# Designing an antibody Fv against D-alanine--poly(phosphoribitol) ligase subunit 2

Target sequence: MENEILALFEKVLSRKVGFHDELIESDILDSILAVDMVLEVQDVYGCMIPPTDVATVLKTPADLARYIEGNR

Starting Fv (heavy chain H: and light chain L:, each numbered sequentially): VH: QVQLVQSGAEVKKPGASVKVSCKASGYTFTSRYIHWVRQAPGQGLEWMGYISPNSGRKNYHQNFKDRVTMTRDTSISTAYMELSRLRSDDTAVYYCARGSPVGGLVRAMDPWGQGTTVTVSS VL: DIVMSQSPSSLSASVGDRVTITCKSSQSIYLYLYDENLLAWYQQKPGKSPKLLIYWASNRLSGVPDRFSGSGSGTDFTLTISSLQPEDFATYYCQQDLRLWTFGQGTKLEIK

Structure prediction before any mutation:
């Protein structure tokens, strides 16, 4: 799961990130990229992140991995 | 009044490069994305990419990825688009356009610059 | 890329006519996150830069006359001008902004 999630973020961000890197407050993941990530998660895993949870779920790659595992 | 003012018309030879500037005023430059869109004579609109003036991060359309460079200088509220290895079919009007707020939800473009005509001819 | 197809490519109409321009996307441009369709309409007059009219399919930008309206969802969208005015002579473009940004090929509106 970790490598798949990191590859997904690398695709959207055009850069590598660490599994525990904070992406929201750092402004690495802005609103355009957050929408792009939500769409990729829907496309690849069939998961629909609720609008109110986007900032929490996409805070780190580890958070997304945990969300996907819990919603498979 | 929100305004985007672009640099003047350019005439270039095939193989050269062109750098177009887009100076923003009337709003906080770092709060909004800058898109670049071109329009060949008698043709429609073609999205080239955007830059985040806040972070400097870019996203280029696949068709331009290997020839375009988008930059900005926040000290003078100016975005730049450079297109290299020009060919005759790069002849177009090049527009900058203000996009969504960084952190905003609307992704449409408003306003647009006046356009910069780039002519590539032998 | 999502392909945007406009119809018709051109049309002529008289002042006061109701004009309808359609736009079809190759896939849905609905974003569940916003509950909106990410479709914009632009007007471009000869020799001028484009001007945003409508965003999110039906939201008119401030300052745009209320004779302009947008509708549609999913893949099928319409721009309507309820009573055509002489200043509405222009080319109209739809644009999706869900997955990158792509424009329709344009519809040229000529006033008789």
């Amino acid at each position: 799961m970790e490598n798949e999630i990191l590859a997904l973020f690398e695709k959207v961000l055009s850069r590598k990130v660490g599994f525990h890197d904070e992406l929201i407050e750092s402004d690495i993941l802005d609103s355009i990229l957050a929408v792009d990530m939500v769409l990729e998660v829907q496309d690849v895993y069939g998961c629909m992140i609720p609008p109110t949870d986007v900032a929490t779920v996409l805070k780190t790659p580890a958070d997304l991995a945990r969300y996907i595992e819990g919603n498979r | 009044q929100v305004q985007l003012v672009q640099s003047g018309a350019e005439v270039k030879k095939p193989g050269a490069s062109v750098k177009v500037s887009c100076k923003a005023s009337g709003y906080t430059f770092t709060s909004r994305y800058i898109h670049w869109v071109r329009q060949a004579p008698g043709q429609g609109l073609e999205w080239m990419g955007y830059i985040s003036p806040n972070s400097g991060r870019k996203n280029y359309h696949q068709n331009f990825k290997d020839r375009v460079t988008m930059t900005r200088d926040t000290s003078i509220s100016t975005a730049y688009m450079e297109l290299s290895r020009l060919r005759s079919d790069d002849t177009a009007v090049y527009y900058c356009a203000r996009g969504s707020p960084v952190g905003g939800l609307v992704r449409a473009m408003d306003p647009w610059g006046q356009g910069t005509t780039v002519t590539v001819s032998s | 890329d999502i392909v945007m197809s406009q119809s018709p490519s051109s049309l002529s109409a008289s002042v006061g006519d109701r004009v309808t321009i359609t736009c079809k996307s190759s896939q849905s441009i609905y974003l569940y996150l916003y509950d909106e369709n990410l479709l914009a309409w632009y007007q471009q007059k000869p020799g001028k830069s484009p001007k945003l009219l409508i965003y999110w399919a039906s939201n008119r930008l401030s300052g745009v006359p209320d004779r302009f309206s947008g509708s549609g969802s999913g893949t099928d969208f319409t721009l309507t001008i309820s009573s055509l005015q002489p200043e509405d002579f222009a080319t109209y473009y739809c644009q999706q902004d869900l997955r990158l940004w792509t424009f329709g090929q344009g519809t040229k509106l000529e006033i008789k």

The structures and binding effects here are model predictions, so experiments might show something different.

## Around target Asp30, Ser31 and Ile32

Does L:p.Trp101Ala bind more tightly or more loosely than the starting design, our first reference?

Prediction: More loosely. In CDR-L3, L:Trp101 rests against target Ile32, whereas alanine makes no lasting contact. H:Arg57 gains a hydrogen bond to the backbone of target Val12, but that apparently cannot replace a large ring covering a hydrophobic side chain.

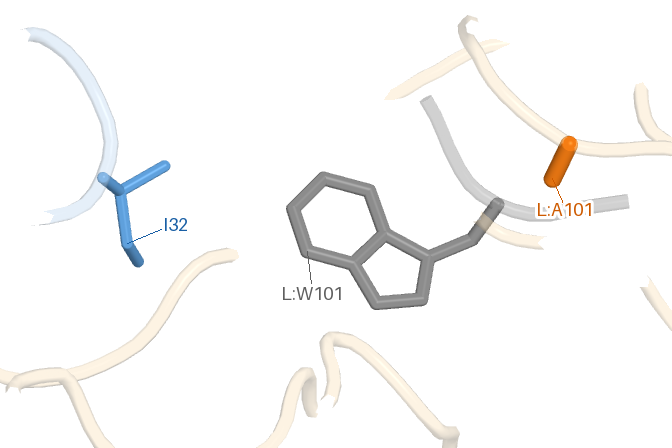
L:p.Trp101Ala beside target Ile32, with the old side chain gray, the new one orange and the target blue. In every panel, a dashed line is a polar contact in that particular model; the text counts only contacts that most of the models share.

Is H:p.Arg57Asn/H:p.Gly103Asp/H:p.Val106Ile a favourable change for binding?

Prediction: Yes, favourable, and this mutant becomes the reference. In CDR-H2, H:Asn57 trades arginine's salt bridge with target Asp30 for hydrogen bonds to Asp30 and the Ile28 backbone, still touching Leu33. In CDR-H3, H:Asp103 only grazes target Ser31, to which glycine's backbone was bonded, and H:106 makes no steady contact before or after.

Nearby, the H:Val102 backbone now bonds to target Ser31, and H:Tyr33 to the backbone of target Ile32. This rearranged network may explain the gain, though no single mutation can be credited.

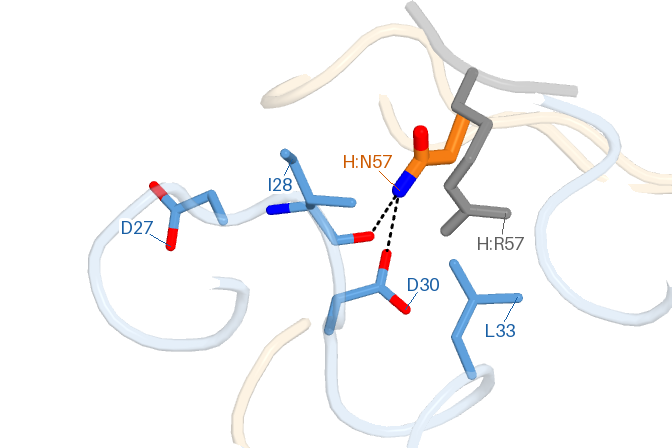
H:p.Arg57Asn with target Asp27, Ile28, Asp30 and Leu33.

Does H:p.Val102Ile impair binding?

Prediction: No; binding stays about the same, and the reference is kept. Isoleucine preserves the hydrogen bonds from this CDR-H3 position to target Ser31, probably because they use the binder's backbone. H:Asn57 loses touch with target Leu33 at no evident cost.

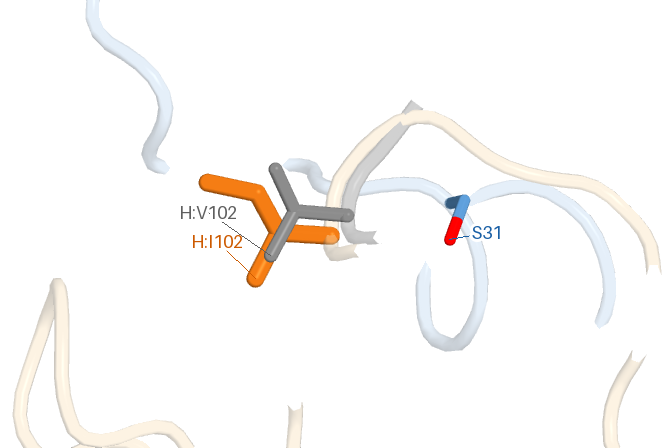
H:p.Val102Ile with target Ser31.

## CDR-L3, CDR-H3 and their neighbours

Is L:p.Arg99Asn likely to make the binder stickier?

Prediction: No, likely less sticky. L:Arg99 in CDR-L3 lies against target Leu39 and forms a salt bridge with Asp43. Asparagine does neither, presumably lacking both the reach and the positive charge.

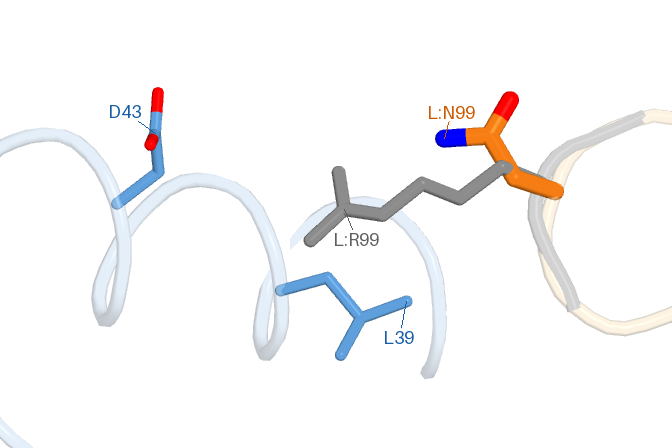
L:p.Arg99Asn with target Leu39 and Asp43.

Evaluate H:p.Pro101Gly: better binder, worse binder, or equivalent?

Prediction: Equivalent, so the reference keeps proline. The backbone of H:Pro101 in CDR-H3 hydrogen-bonds to target Ser31, while glycine has no stable contact. Neighbouring backbone bonds to Ser31 may make this one dispensable.

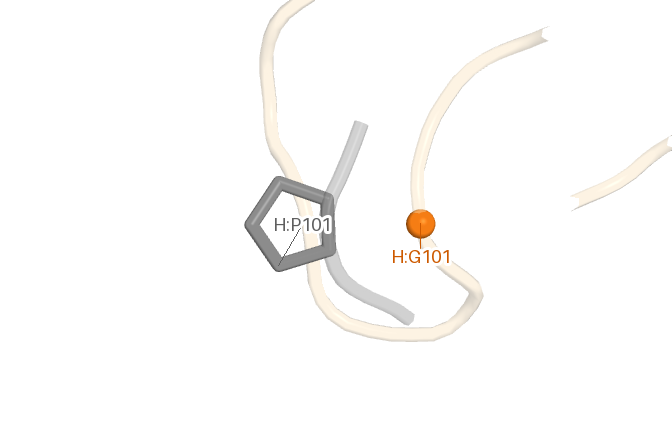
H:p.Pro101Gly, with no target residue near enough to draw.

Does H:p.Val102Ile/L:p.Leu33Trp/L:p.Asn37Tyr bind more tightly or more loosely than the reference?

Prediction: More loosely. In CDR-L1, L:Trp33 keeps leucine's contacts with target Val38 and Pro51, adding Val35, Val54 and a hydrogen bond to the Ile49 backbone. L:37 remains without a steady partner. However, L:Leu31 loses target Val35, while H:Gly104 loses its bond to target Ser31 and H:Ile102 retains only part of valine's bonding there. Since H:p.Val102Ile alone is neutral, the light-chain mutations or the combination probably disturb the fit.

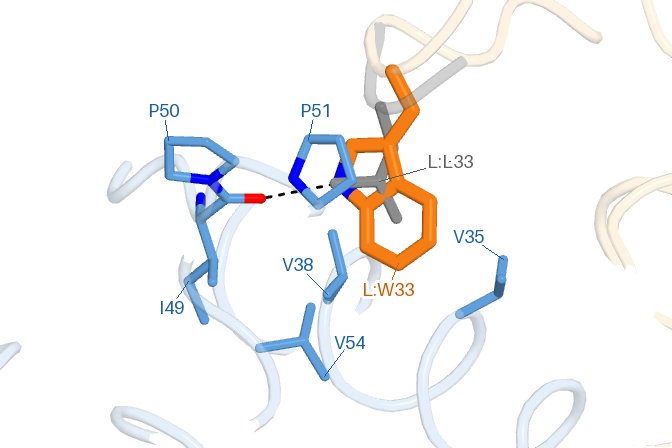
L:p.Leu33Trp with target Val35, Val38, Ile49, Pro50, Pro51 and Val54.

Could you say whether L:p.Leu98Tyr is a favourable change?

Prediction: No, unfavourable. Both side chains meet target Leu39 from CDR-L3. Elsewhere, L:Arg99 gains a salt bridge with target Glu40, and H:Asn57 slips off target Leu33. These contacts do not clearly explain the decline.

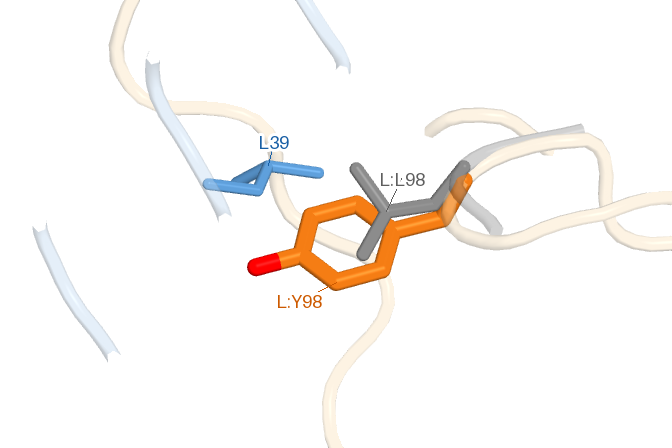
L:p.Leu98Tyr with target Leu39.

Does H:p.Ser100His/H:p.Asp103Gly/L:p.Tyr34Lys impair binding?

Prediction: Yes, binding is impaired. In CDR-H3, H:Ser100 brushes target Ser31 and Ile32, but histidine brushes only Ser31. H:Gly103 loses a faint contact with target Ser31, as does L:Lys34 in CDR-L1 with target Val35. The greater cost may be indirect, since hydrogen bonds vanish from H:Val102 to target Ser31 and from H:Tyr33 to the target's Ile32 backbone.

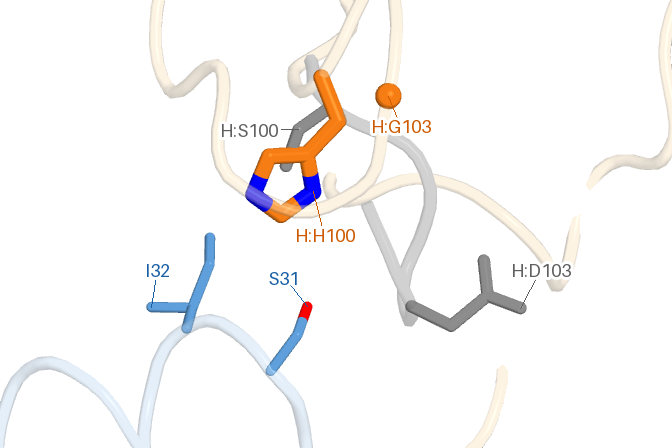
H:p.Ser100His/H:p.Asp103Gly with target Ser31 and Ile32.

## Aromatic positions on both chains

Is L:p.Tyr32Thr likely to make the binder stickier?

Prediction: No, likely far less sticky. L:Tyr32 in CDR-L1 nestles against target Val38 and Met48 and hydrogen-bonds to the Ile49 backbone. Threonine is probably too short to do the same, but the mutant cannot be placed reliably on the target, so its contacts are unknown.

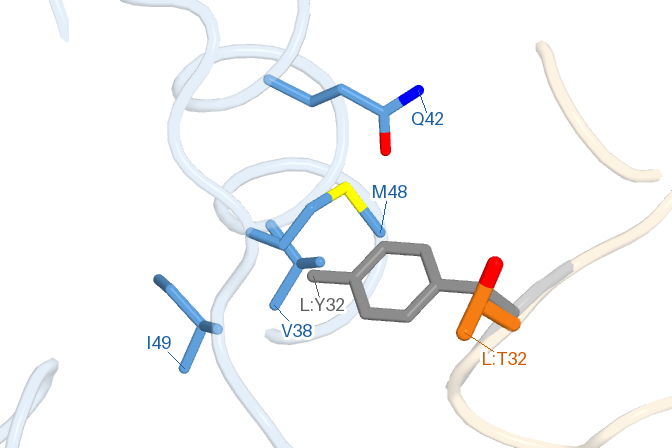
L:p.Tyr32Thr with target Val38, Gln42, Met48 and Ile49.

Evaluate H:p.Tyr33Arg/H:p.Tyr50Met/L:p.Leu33Ile: better, worse, or equivalent?

Prediction: A much worse binder. In CDR-H1, H:Arg33 forms a salt bridge with target Asp30 and still touches Ile32, but lacks tyrosine's bond to the Ile32 backbone. H:Met50 in CDR-H2 gives up tyrosine's contact with target Ile32, and L:Ile33 only skims target Val38, Pro51 and Val54. L:Trp101 also leaves target Ile32, and H:Asn57 leaves Leu33. Despite a new backbone bond from H:Lys58 to target Ser14, losing the aromatic cover on Ile32 plausibly dominates.

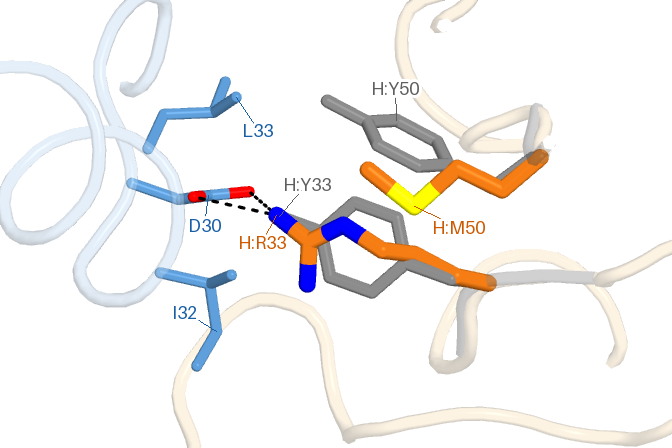
H:p.Tyr33Arg/H:p.Tyr50Met with target Asp30, Ile32 and Leu33, the old binder overlaid on the new pose.

Does H:p.Asp103Tyr/L:p.Arg99Tyr/L:p.Trp101Val bind more tightly or more loosely?

Prediction: Far more loosely. No trustworthy arrangement of the complex emerges. In the reference, H:Asp103 scarcely meets target Ser31, whereas L:Arg99 holds target Leu39 and Asp43, and L:Trp101 covers target Ile32. Both light-chain positions suffer when mutated alone to other residues, making them the likelier causes.

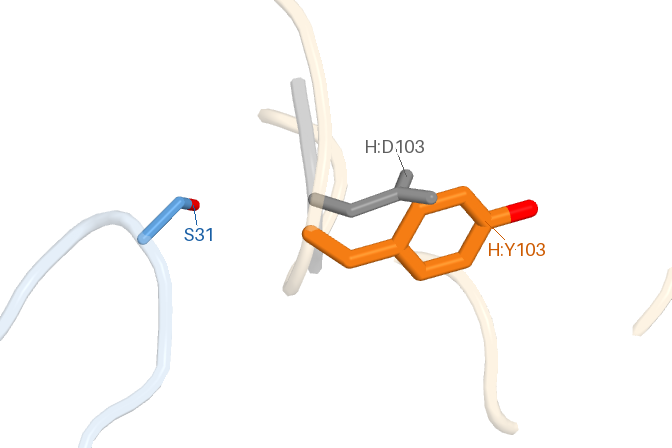
H:p.Asp103Tyr with target Ser31, the mutant overlaid on the reference pose.

Would H:p.Tyr33Leu be a favourable change?

Prediction: No, unfavourable. Leucine still touches target Ile32 but loses tyrosine's packing against Asp30 and its hydrogen bonds to Asp30 and the Ile32 backbone. L:Trp101 also loses target Ile32. Hydrophobicity alone seems insufficient at this CDR-H1 position.

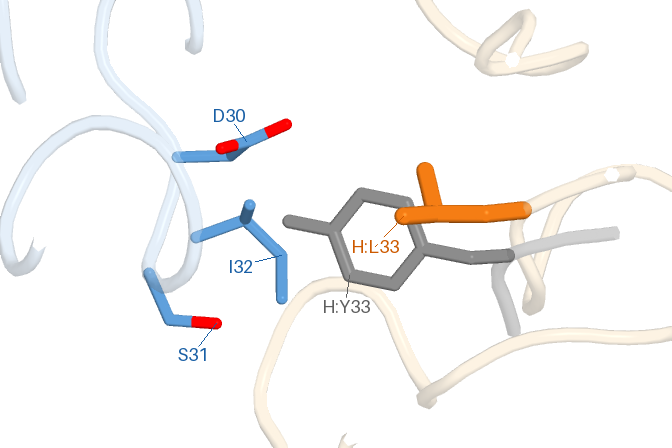
H:p.Tyr33Leu with target Asp30, Ser31 and Ile32.

Does H:p.Pro101Leu/L:p.Tyr32Val/L:p.Arg99His impair binding?

Prediction: Yes, severely. The modelled complex is too uncertain to reveal new contacts. The replaced residues engage target Ser31 (H:Pro101), Val38, Met48 and Ile49 (L:Tyr32), and Leu39 and Asp43 (L:Arg99). Valine lacks tyrosine's ring and hydroxyl, and histidine is shorter than arginine and mostly uncharged, so both may contribute.

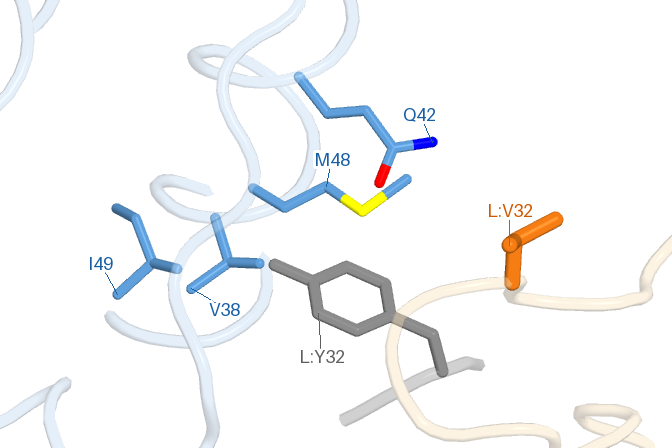
L:p.Tyr32Val with target Val38, Gln42, Met48 and Ile49.

Is L:p.Tyr32Gly likely to make the binder stickier?

Prediction: No, likely less sticky. Glycine abandons target Val38, Met48 and Ile49, and neighbouring L:Leu33 loses Val38 too. H:Asp103 gains a backbone bond to target Ser31 and H:Ile106 reaches target Ile32, without making up the difference. Together with the threonine mutant, this suggests that tyrosine's ring and reach matter.

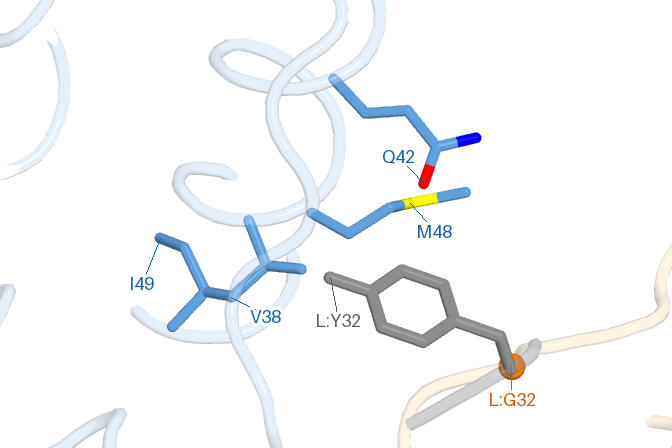
L:p.Tyr32Gly with target Val38, Gln42, Met48 and Ile49.

## The heavy-chain rim

Evaluate H:p.Ser55Arg: better, worse, or equivalent?

Prediction: Equivalent, and the reference stands. H:Ser55 in CDR-H2 lightly touches target Asp27 and Asp30. Arginine lies against target Asp27 and Ile28 but approaches the like-charged Arg15. H:Arg107 gains contact with target Ile32 as H:Tyr50 loses it, and H:Tyr33 and H:Asn57 lose their bonds to the target backbone. Gains and losses appear to cancel.

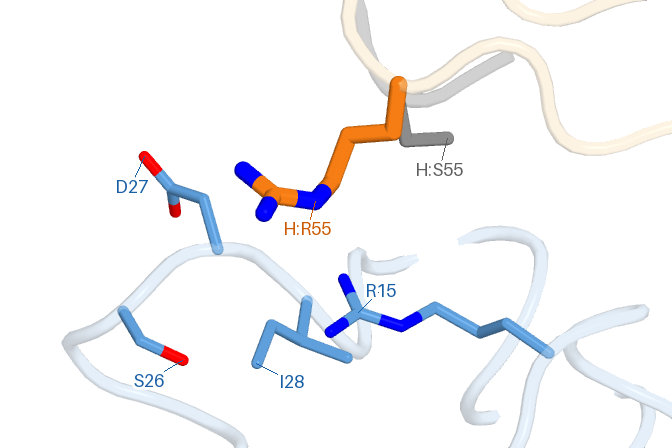
H:p.Ser55Arg with target Arg15, Ser26, Asp27 and Ile28, the old binder overlaid on the new pose.

Does H:p.Arg32Tyr bind more tightly or more loosely than the reference?

Prediction: More tightly, and the mutation is carried forward. Neither residue at this CDR-H1 position contacts the target consistently, so direct contacts do not explain the gain. Tyrosine might help position the loop bearing H:Tyr33, but that is conjecture.

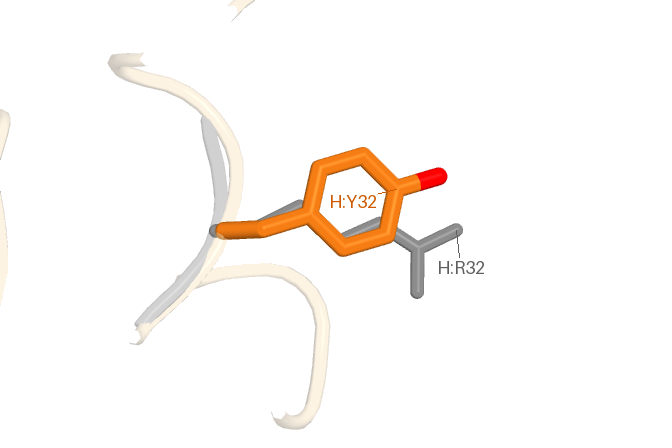
H:p.Arg32Tyr, with no target residue near enough to draw.

## The whole interface

The best design overall carries H:p.Arg32Tyr/H:p.Arg57Asn/H:p.Gly103Asp/H:p.Val106Ile and is predicted to bind far better than the starting Fv.

Final sequence: VH: QVQLVQSGAEVKKPGASVKVSCKASGYTFTSYYIHWVRQAPGQGLEWMGYISPNSGNKNYHQNFKDRVTMTRDTSISTAYMELSRLRSDDTAVYYCARGSPVDGLIRAMDPWGQGTTVTVSS VL: DIVMSQSPSSLSASVGDRVTITCKSSQSIYLYLYDENLLAWYQQKPGKSPKLLIYWASNRLSGVPDRFSGSGSGTDFTLTISSLQPEDFATYYCQQDLRLWTFGQGTKLEIK

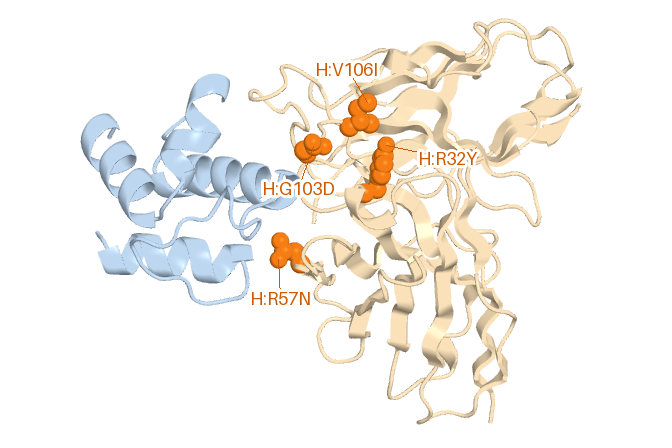
The final complex, with the target pale blue, the binder pale orange and side chains that differ from the start as orange spheres.

The predictions favour aromatic cover for target Ile32, supplied by H:Tyr33, L:Trp101 and H:Tyr50, the last never mutated alone. Beside it they favour hydrogen bonding: H:Tyr33 and H:Asn57 to target Asp30 and the nearby backbone, and the CDR-H3 backbone around H:Val102 to target Ser31. Tyrosine is also preferred to arginine at H:32.

On the light chain, they favour tyrosine at L:32 for target Val38, Met48 and Ile49, leucine over tyrosine at L:98 for target Leu39, and a long, positive side chain at L:99 for target Leu39 and Asp43.

They argue against shrinking H:Tyr33, L:Tyr32 or L:Trp101, or removing the salt bridge to target Asp43. Added bulk also deserves caution, because a larger side chain can gain contacts while its neighbours lose theirs.